The target is the hemocin immunity protein from Aggregatibacter.

Target sequence: MNGVLGPHEGKELALMLNHKKNVALFNNDLGIPAEFFPYIEQGIFVVLEQANEIYVSTDDFALINFIVYRKGYEVQAEKLRHLLAEGATDFIPEIEREIGRILGYNEQDIEFYLVNLEQHLKRREEL

Starting antibody Fv, numbered sequentially along each chain: VH: EVQLVQSGAEVKKPGESLRISCKGSGYISKDLVIEWVRQMPGKGLEWMGDILLAKLRTNYSPSFQGHVTISADKSISTAYLQWSSLKASDTAMYYCARFEPQPFGPHQYWGQGTLVTVSS VL: DIVMTQTPLSLPVTPGEPASISCKSSQSLLSPDGSNGTWTWYLQKPGQSPQLLIYWISNRASGVPDRFSGSGSGTDFTLKISRVEAEDVGVYYCQNEVKGTPTFGQGTKLEIK

Computed backbone of the complex, before any changes:
């Protein structure tokens, strides 16, 4: 049995409150879930922004990633910011692995995601 | 809120050309794909093909290879489905869907559909 | 080519009762690269676009009630509804990627009897 895809979806705040996750990633398309804001206002969680050069719709929308992390995890948050920039335009498996580790995913789920992402990207190479 | 808006219904004659569109809002990541799905009247869903927007790379179902062209203008986040010469058998509902792997989970959204009617 | 077969094609169900829809591929989806496939279930309610129900075998999409569950391995995948409700009527489609080509099953029409 391979890993699980999306094991933290809808559970990010609960996992962060349990200390099973210390860094979460959102963006300005879907936004940070509203349940996070009290903790951000109290300084328990901190937001670090990261912008990529990504094409946007005609509504002049630029993508901004929101790295939401537990106070004290600045090193991991900054590393994530750099990795997101490095992996923005090309698939680099080791970058994706390290992103998954910072976000608190287990190795089996990371590898399962990588297999699926690689297949998603490669199926157009042989046209 | 992400929305996929498809161009309006079309009534065409056999032999005419047609291009329909699927416009999304939001960003284009390296992983973002727009898929096209046909549903003939009273029939099931048929995957036609897709386009990886960041690289403009296409993949076609063997059933549709050479019969339609999938393209995009990524500066306006829009994918296209095009026929050079329509046939009556092209009468169908055409859906686009936006598929994007997110970190460790997918996001998928469907357009409202474009009805294409081809009759003499 | 590989065929995705759904059974049953028509499924009349009494409200409150369970329902089960099977999807099978005609050949193993364990390709030479060892992929297990990304089995997905969609619901198309009358007059609507399809909507994602279950992705990657067993994950419920956002807003999908927990009475829906997906399972399976190899060539055999199942969607279960523990207690059918009136809002569940529509056509259910399985989909999986076969040699880089997403392929839909024929659909299963679920109706209240």
């Amino acid at each position: 049995m391979n890993g699980v895809l999306g094991p933290h979806e809808g559970k990010e705040l609960a996992l962060m409150l349990n200390h099973k996750k210390n860094v979460a990633l959102f963006n300005n398309d879907l936004g940070i879930p509203a349940e996070f804001f009290p903790y951000i206002e109290q300084g328990i969680f901190v937001v670090l922004e990261q912008a990529n050069e990504i094409y946007v719709s005609t509504d002049d929308f630029a993508l901004i990633n929101f790295i939401v992390y537990r106070k004290g995890y600045e090193v991991q948050a900054e590393k994530l910011r750099h990795l997101l920039a490095e992996g923005a335009t090309d698939f680099i498996p080791e970058i994706e692995r390290e992103i998954g580790r910072i976000l608190g995913y287990n190795e089996q789920d990371i590898e399962f995601y990588l297999v699926n992402l690689e297949q998603h990207l490669k199926r157009r190479e042989e046209l | 809120e992400v929305q996929l808006v498809q161009s309006g219904a079309e009534v065409k004659k056999p032999g005419e050309s047609l291009r329909i569109s699927c416009k999304g809002s939001g960003y284009i990541s390296k992983d973002l794909v727009i898929e096209w799905v046909r549903q003939m009247p009273g029939k099931g869903l048929e995957w036609m093909g897709d386009i990886l927007l960041a690289k403009l790379r296409t993949n076609y179902s063997p059933s549709f290879q050479g019969h339609v062209t999938i393209s995009a203008d990524k500066s306006i986040s829009t994918a296209y489905l095009q026929w050079s010469s329509l046939k009556a058998s092209d009468t169908a509902m055409y859906y686009c869907a936006r598929f994007e792997p997110q970190p460790f989970g997918p996001h998928q959204y469907w357009g409202q559909g474009t009805l294409v009617t081809v009759s003499s | 080519d590989i065929v995705m077969t759904q059974t049953p094609l028509s499924l009349p169900v009494t409200p409150g009762e369970p329902a089960s829809i099977s999807c099978k591929s005609s050949q193993s989806l364990l390709s030479p690269d060892g992929s297990n496939g990304t089995w997905t279930w969609y619901l198309q309610k009358p007059g609507q676009s399809p909507q994602l129900l279950i992705y990657w075998i067993s994950n419920r999409a956002s807003g999908v009630p927990d009475r829906f569950s997906g399972s399976g391995s190899g060539t055999d995948f199942t969607l279960k509804i523990s207690r059918v409700e009136a809002e569940d009527v529509g056509v259910y489609y399985c989909q999986n990627e076969v040699k880089g080509t997403p392929t839909f099953g024929q659909g299963t029409k679920l109706e209240i009897k």

Every structure and every effect on binding here comes from computer modelling, not from measurement.

Round one makes two heavy-chain mutations, S to I at position 29 and N to E at position 59, with no predicted effect on binding. In CDR-H1, I29 only brushes target N52 and A88. In CDR-H2, E59 keeps contact with target R124, gives up L127 and forms a salt bridge with R123. Elsewhere, heavy-chain F104 loses its backbone hydrogen bond to target G6, so gains and losses may cancel. The starting design remains the incumbent, our best so far.

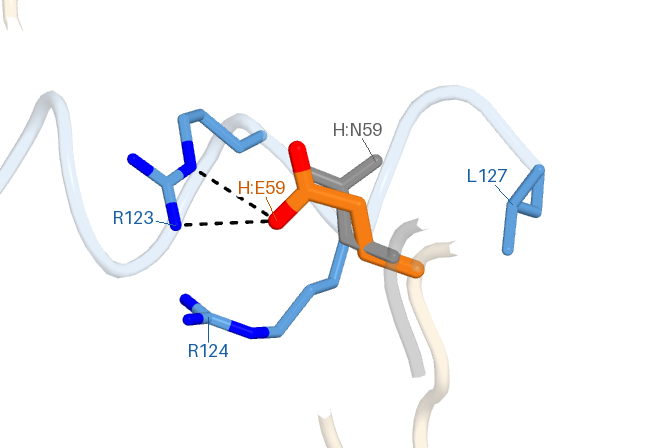
Heavy-chain N to E at position 59, with the old side chain in gray, the new one in orange and target R123, R124 and L127 in blue. Each close-up shows one of several predicted models, with close polar atoms joined by dashes; the description keeps to bonds found in a majority of the models.

Round two combines heavy-chain S to M at position 29, heavy-chain L to V at position 52 and light-chain D to E at position 33, yielding a binder predicted to grip less firmly than the incumbent. Of the original residues, only L52 has substantial contacts, with target L121 and R124. The mutant cannot be placed reliably on the target, so we have no new contacts to explain the result. We discard all three mutations.

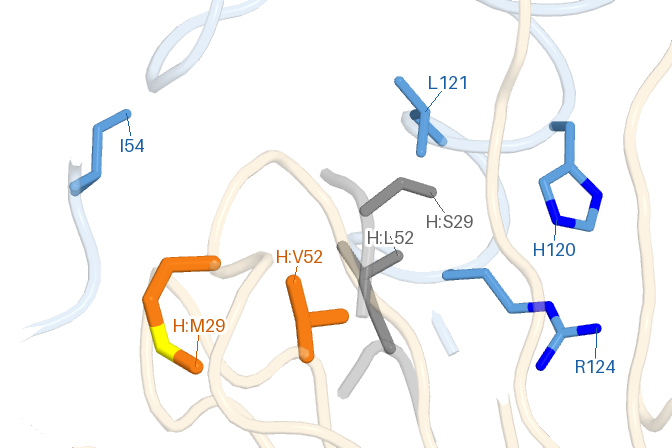
Heavy-chain L to V at position 52 and S to M at position 29, with target I54, H120, L121 and R124.

Round three takes heavy-chain R to D at position 57, and the prediction is a likely better binder than the incumbent. The old CDR-H2 arginine grazes target R124, putting like charges near each other. Aspartate forms a salt bridge with it and adds a hydrogen bond through the backbone. Turning repulsion into attraction plausibly explains the gain, and D57 goes forward.

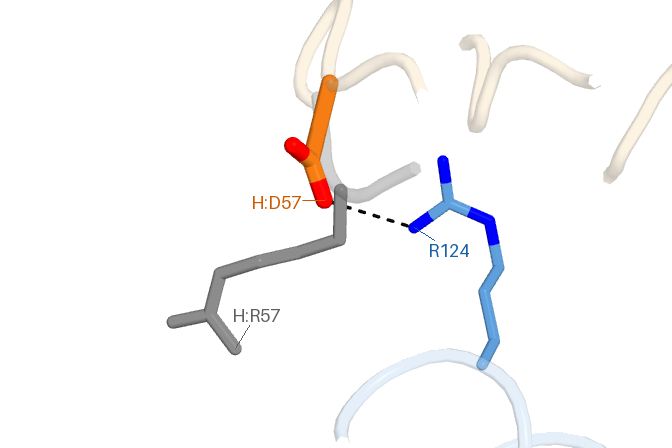
Heavy-chain R to D at position 57, with target R124.

In round four, after light-chain G to T at position 100, the predicted affinity is lower. The glycine backbone in CDR-L3 hydrogen-bonds to target R123, whereas threonine hardly reaches that residue. Heavy-chain D57 also loses its salt bridge. Perhaps the loop needs glycine's flexibility or small size, so G100 stays.

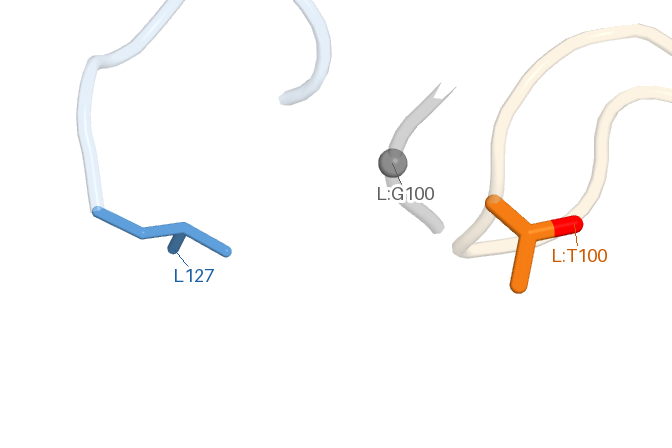
Light-chain G to T at position 100, with target L127.

Round five pairs heavy-chain V to E at position 33 with heavy-chain T to S at position 58, and is predicted to be unfavorable. V33 rests against target R124. Glutamate keeps that contact and adds a salt bridge there and a hydrogen bond to target H120, while S58 loses threonine's faint touch on R124. Burying a charge may cost more than those bonds repay, but we cannot separate the two mutations. Neither is kept.

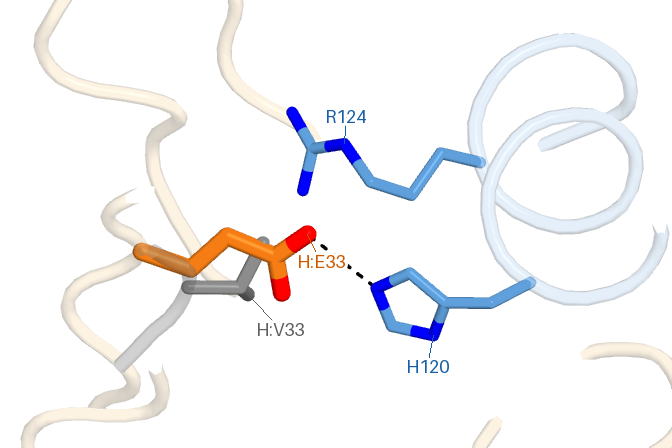
Heavy-chain V to E at position 33, with target H120 and R124.

In round six, heavy-chain K to Y at position 30 yields a binder expected to hold the target less firmly. Both side chains lie along the target's T89, D90 and F91 loop. Tyrosine also reaches target L117, but it trades lysine's salt bridge with E96 for a hydrogen bond and loses the bond to the G87 backbone. The added packing apparently falls short in this setting, and the incumbent stands.

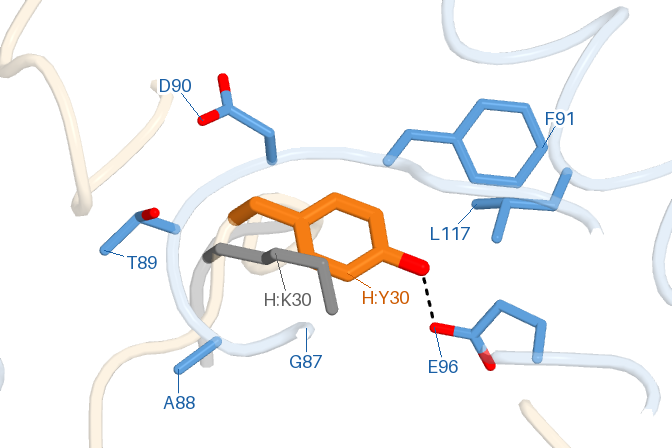
Heavy-chain K to Y at position 30, with target G87, A88, T89, D90, F91, E96 and L117.

Round seven combines heavy-chain K to Y at position 30, heavy-chain P to Y at position 101 and light-chain S to Y at position 35. By prediction, this is likely a better binder. Y30 repeats its contacts from round six and extends to target L121. In CDR-H3, P101 lies against target Y113 and L117, whereas Y101 covers N116, L117 and H120 and hydrogen-bonds to N116. Light-chain Y35 meets target V115, where serine has no lasting contact.

Tyrosine's ring and hydroxyl suit this partly greasy, partly polar helix. Since Y30 alone loses ground, the gain presumably needs one or both companions, though we cannot say which. All three enter the incumbent.

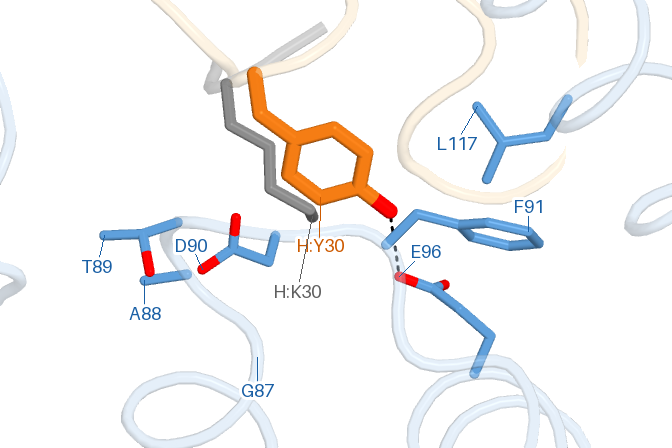
Heavy-chain K to Y at position 30, shown for this round with target G87, A88, T89, D90, F91, E96 and L117.

In round eight, after heavy-chain P to G at position 103, the computed affinity drops. Proline sits against target L25, glycine makes no stable contact, and neighboring heavy-chain F104 loses target L103. Proline probably supplies both a nonpolar surface and stiffness to CDR-H3, and we retain it.

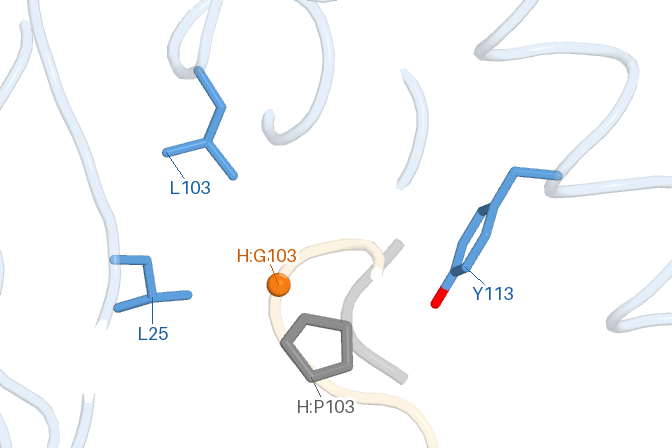
Heavy-chain P to G at position 103, with target L25, L103 and Y113.

Round nine tests heavy-chain L to V at position 52 on its own, and the prediction is strongly unfavorable. Both residues contact target R124. Farther away, heavy-chain Y27 loses target L63 and heavy-chain F104 loses target L103. The shorter, branched valine may seat the loops differently, but the contacts do little to explain so large a drop. L52 stays.

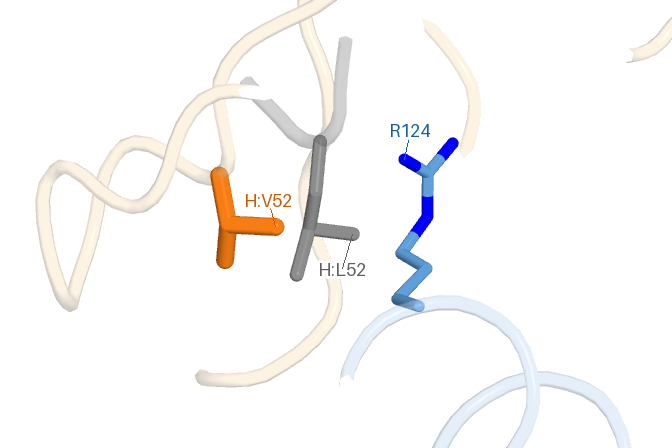
Heavy-chain L to V at position 52, with target R124.

In round ten, heavy-chain Y to P at position 30 gives a binder with a far weaker predicted grip. Proline stays near the target loop, touching A88, T89 and D90, but loses F91, L117, L121 and the hydrogen bond to E96. Lysine and tyrosine both reach F91 and E96, which suggests a need for length and a hydrogen-bond donor at the tip. We keep Y30.

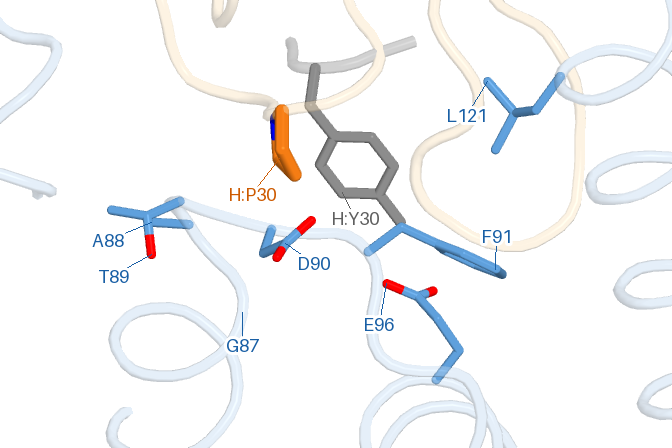
Heavy-chain Y to P at position 30, with target G87, A88, T89, D90, F91, E96 and L121.

Round eleven takes heavy-chain G to S at position 105, and the modelled result is likely a better binder than the incumbent. Glycine merely skims target L5, G6 and Y113, while serine hydrogen-bonds to target E9, a good match of hydroxyl to carboxylate. The pose also shifts: heavy-chain Y30 gains a backbone hydrogen bond with target A88, and heavy-chain L52 meets target L121. The benefit may come from the new bond, the new seating or both. S105 is carried forward.

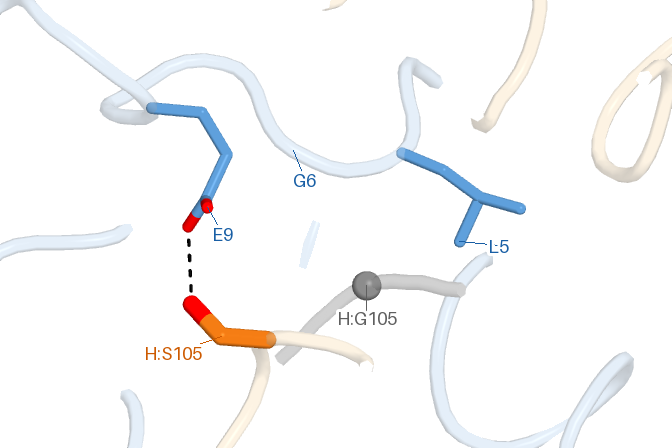
Heavy-chain G to S at position 105, with target L5, G6 and E9.

In round twelve, after light-chain T to S at position 101, the predicted affinity is about the same. Threonine has only a glancing contact with target R123, and serine has none that persists. Although light-chain E97 loses contact with target H120, the missing methyl group seems to matter little. The incumbent is unchanged.

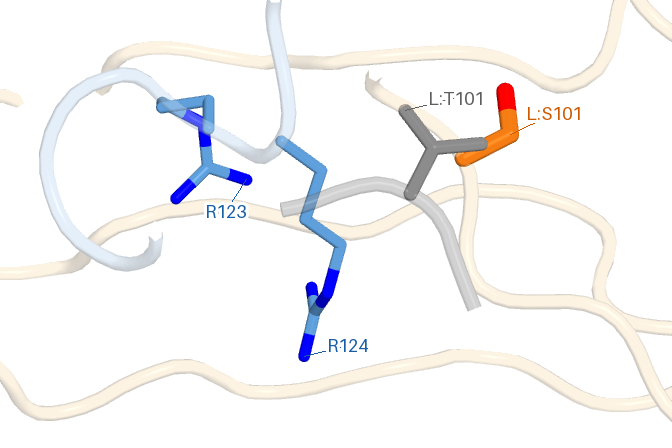
Light-chain T to S at position 101, with target R123 and R124.

Round thirteen makes light-chain T to G at position 38, which is computed to be highly unfavorable. This CDR-L1 threonine scarcely meets target L5 and N116, and glycine loses even that. Yet the pose moves, and despite some new polar bonds, heavy-chain Y30 and L52 both lose target L121. Threonine may support the shape of the binding site, and we leave it in place.

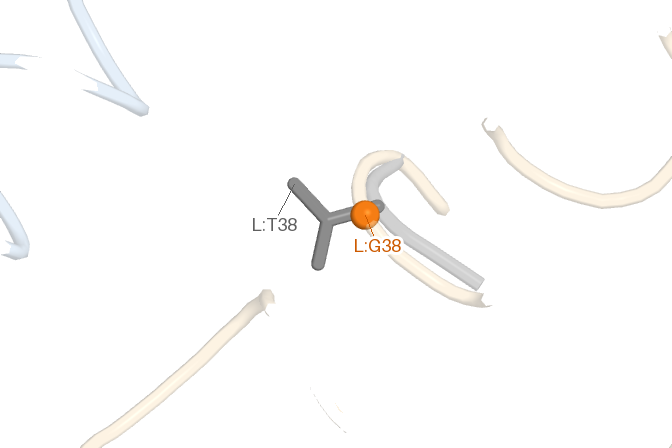
Light-chain T to G at position 38, with the old binder laid onto the new pose and no target residue close enough to draw.

Round fourteen combines heavy-chain I to F at position 28, heavy-chain F to V at position 104 and light-chain G to Q at position 100, yielding a binder predicted to grip much less firmly. F28 and Q100 turn marginal contacts into packing against target Y55 and R123, respectively. F104, however, nestles among target I99, G100, Y105, I110 and Y113. Valine keeps only the two tyrosines, and its backbone bonds to target G6 instead of Y113. An underfilled hydrophobic pocket is a plausible cause, but light-chain G100 is also replaced, as in round four, so the blame is uncertain. None is kept.

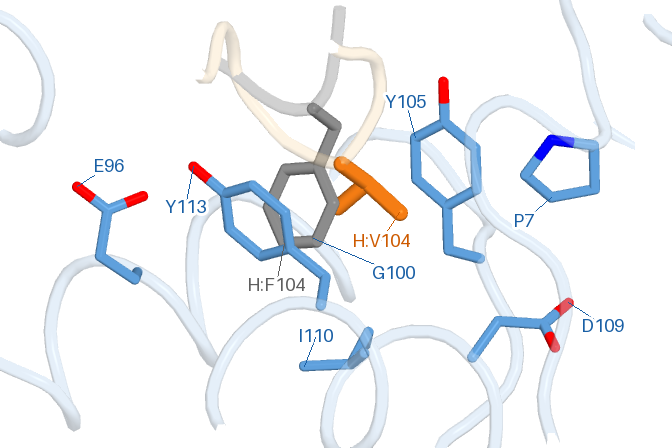
Heavy-chain F to V at position 104, with target P7, E96, G100, Y105, D109, I110 and Y113.

Round fifteen makes heavy-chain D to S at position 31 and heavy-chain D to G at position 50, for what is predicted to be a likely better binder. D31 lies at the edge of target L117 and L121, whereas S31 forms a hydrogen bond to target H120 through its backbone. G50 gives up a salt bridge with target R123. Elsewhere, heavy-chain P103 gains target I99, and heavy-chain H107 hydrogen-bonds to target D29. Removing charge beside the leucines may help, though neither mutation is tested alone. Both are kept.

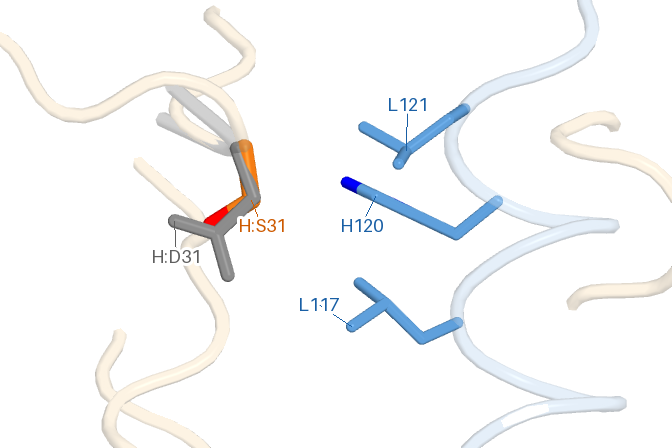
Heavy-chain D to S at position 31, with target L117, H120 and L121.

That incumbent is the best design overall, with a confidently modelled interface and far better predicted binding than the start. It carries heavy-chain Y30, S31, G50, D57, Y101 and S105, plus light-chain Y35.

Final sequence: VH: EVQLVQSGAEVKKPGESLRISCKGSGYISYSLVIEWVRQMPGKGLEWMGGILLAKLDTNYSPSFQGHVTISADKSISTAYLQWSSLKASDTAMYYCARFEYQPFSPHQYWGQGTLVTVSS VL: DIVMTQTPLSLPVTPGEPASISCKSSQSLLSPDGYNGTWTWYLQKPGQSPQLLIYWISNRASGVPDRFSGSGSGTDFTLKISRVEAEDVGVYYCQNEVKGTPTFGQGTKLEIK

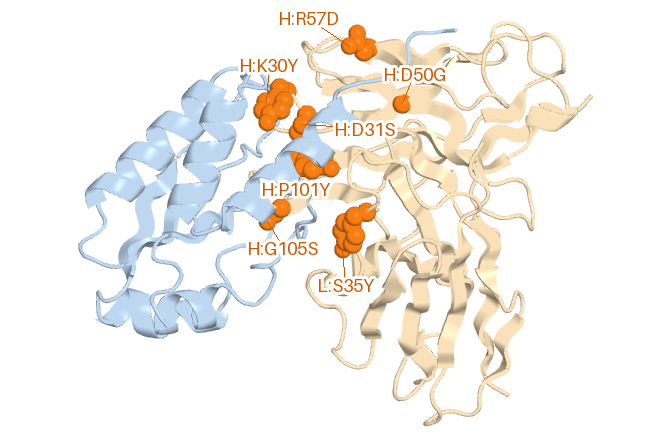
The final complex, with the target in pale blue, the binder in pale orange and side chains that differ from the start as orange spheres.

So what does this target want? The predictions favor a large aromatic at heavy-chain 104, in the pocket around target I99, Y105, I110 and Y113, with proline beside it at 103 against target L25. They favor a long side chain with a donor tip at heavy-chain 30, reaching target F91 and E96, with tyrosine paying off only alongside the other new tyrosines. Heavy-chain Y101 and L52 cover the target helix at L117, H120 and L121. At the polar rim, the favored design offers hydrogen-bond donors: heavy-chain S105 and light-chain Y55 to target E9, and heavy-chain H107 and Y109 to target D29.

Near target R124, the predictions prefer aspartate to arginine at heavy-chain 57, although its salt bridge does not survive into the final pose, and extra salt bridges are no guarantee of a gain. They argue against shrinking heavy-chain Y30, L52 or P103, and probably F104. They also argue against enlarging light-chain G100 or stripping the side chain from light-chain T38, a residue that appears to matter even though it hardly meets the target.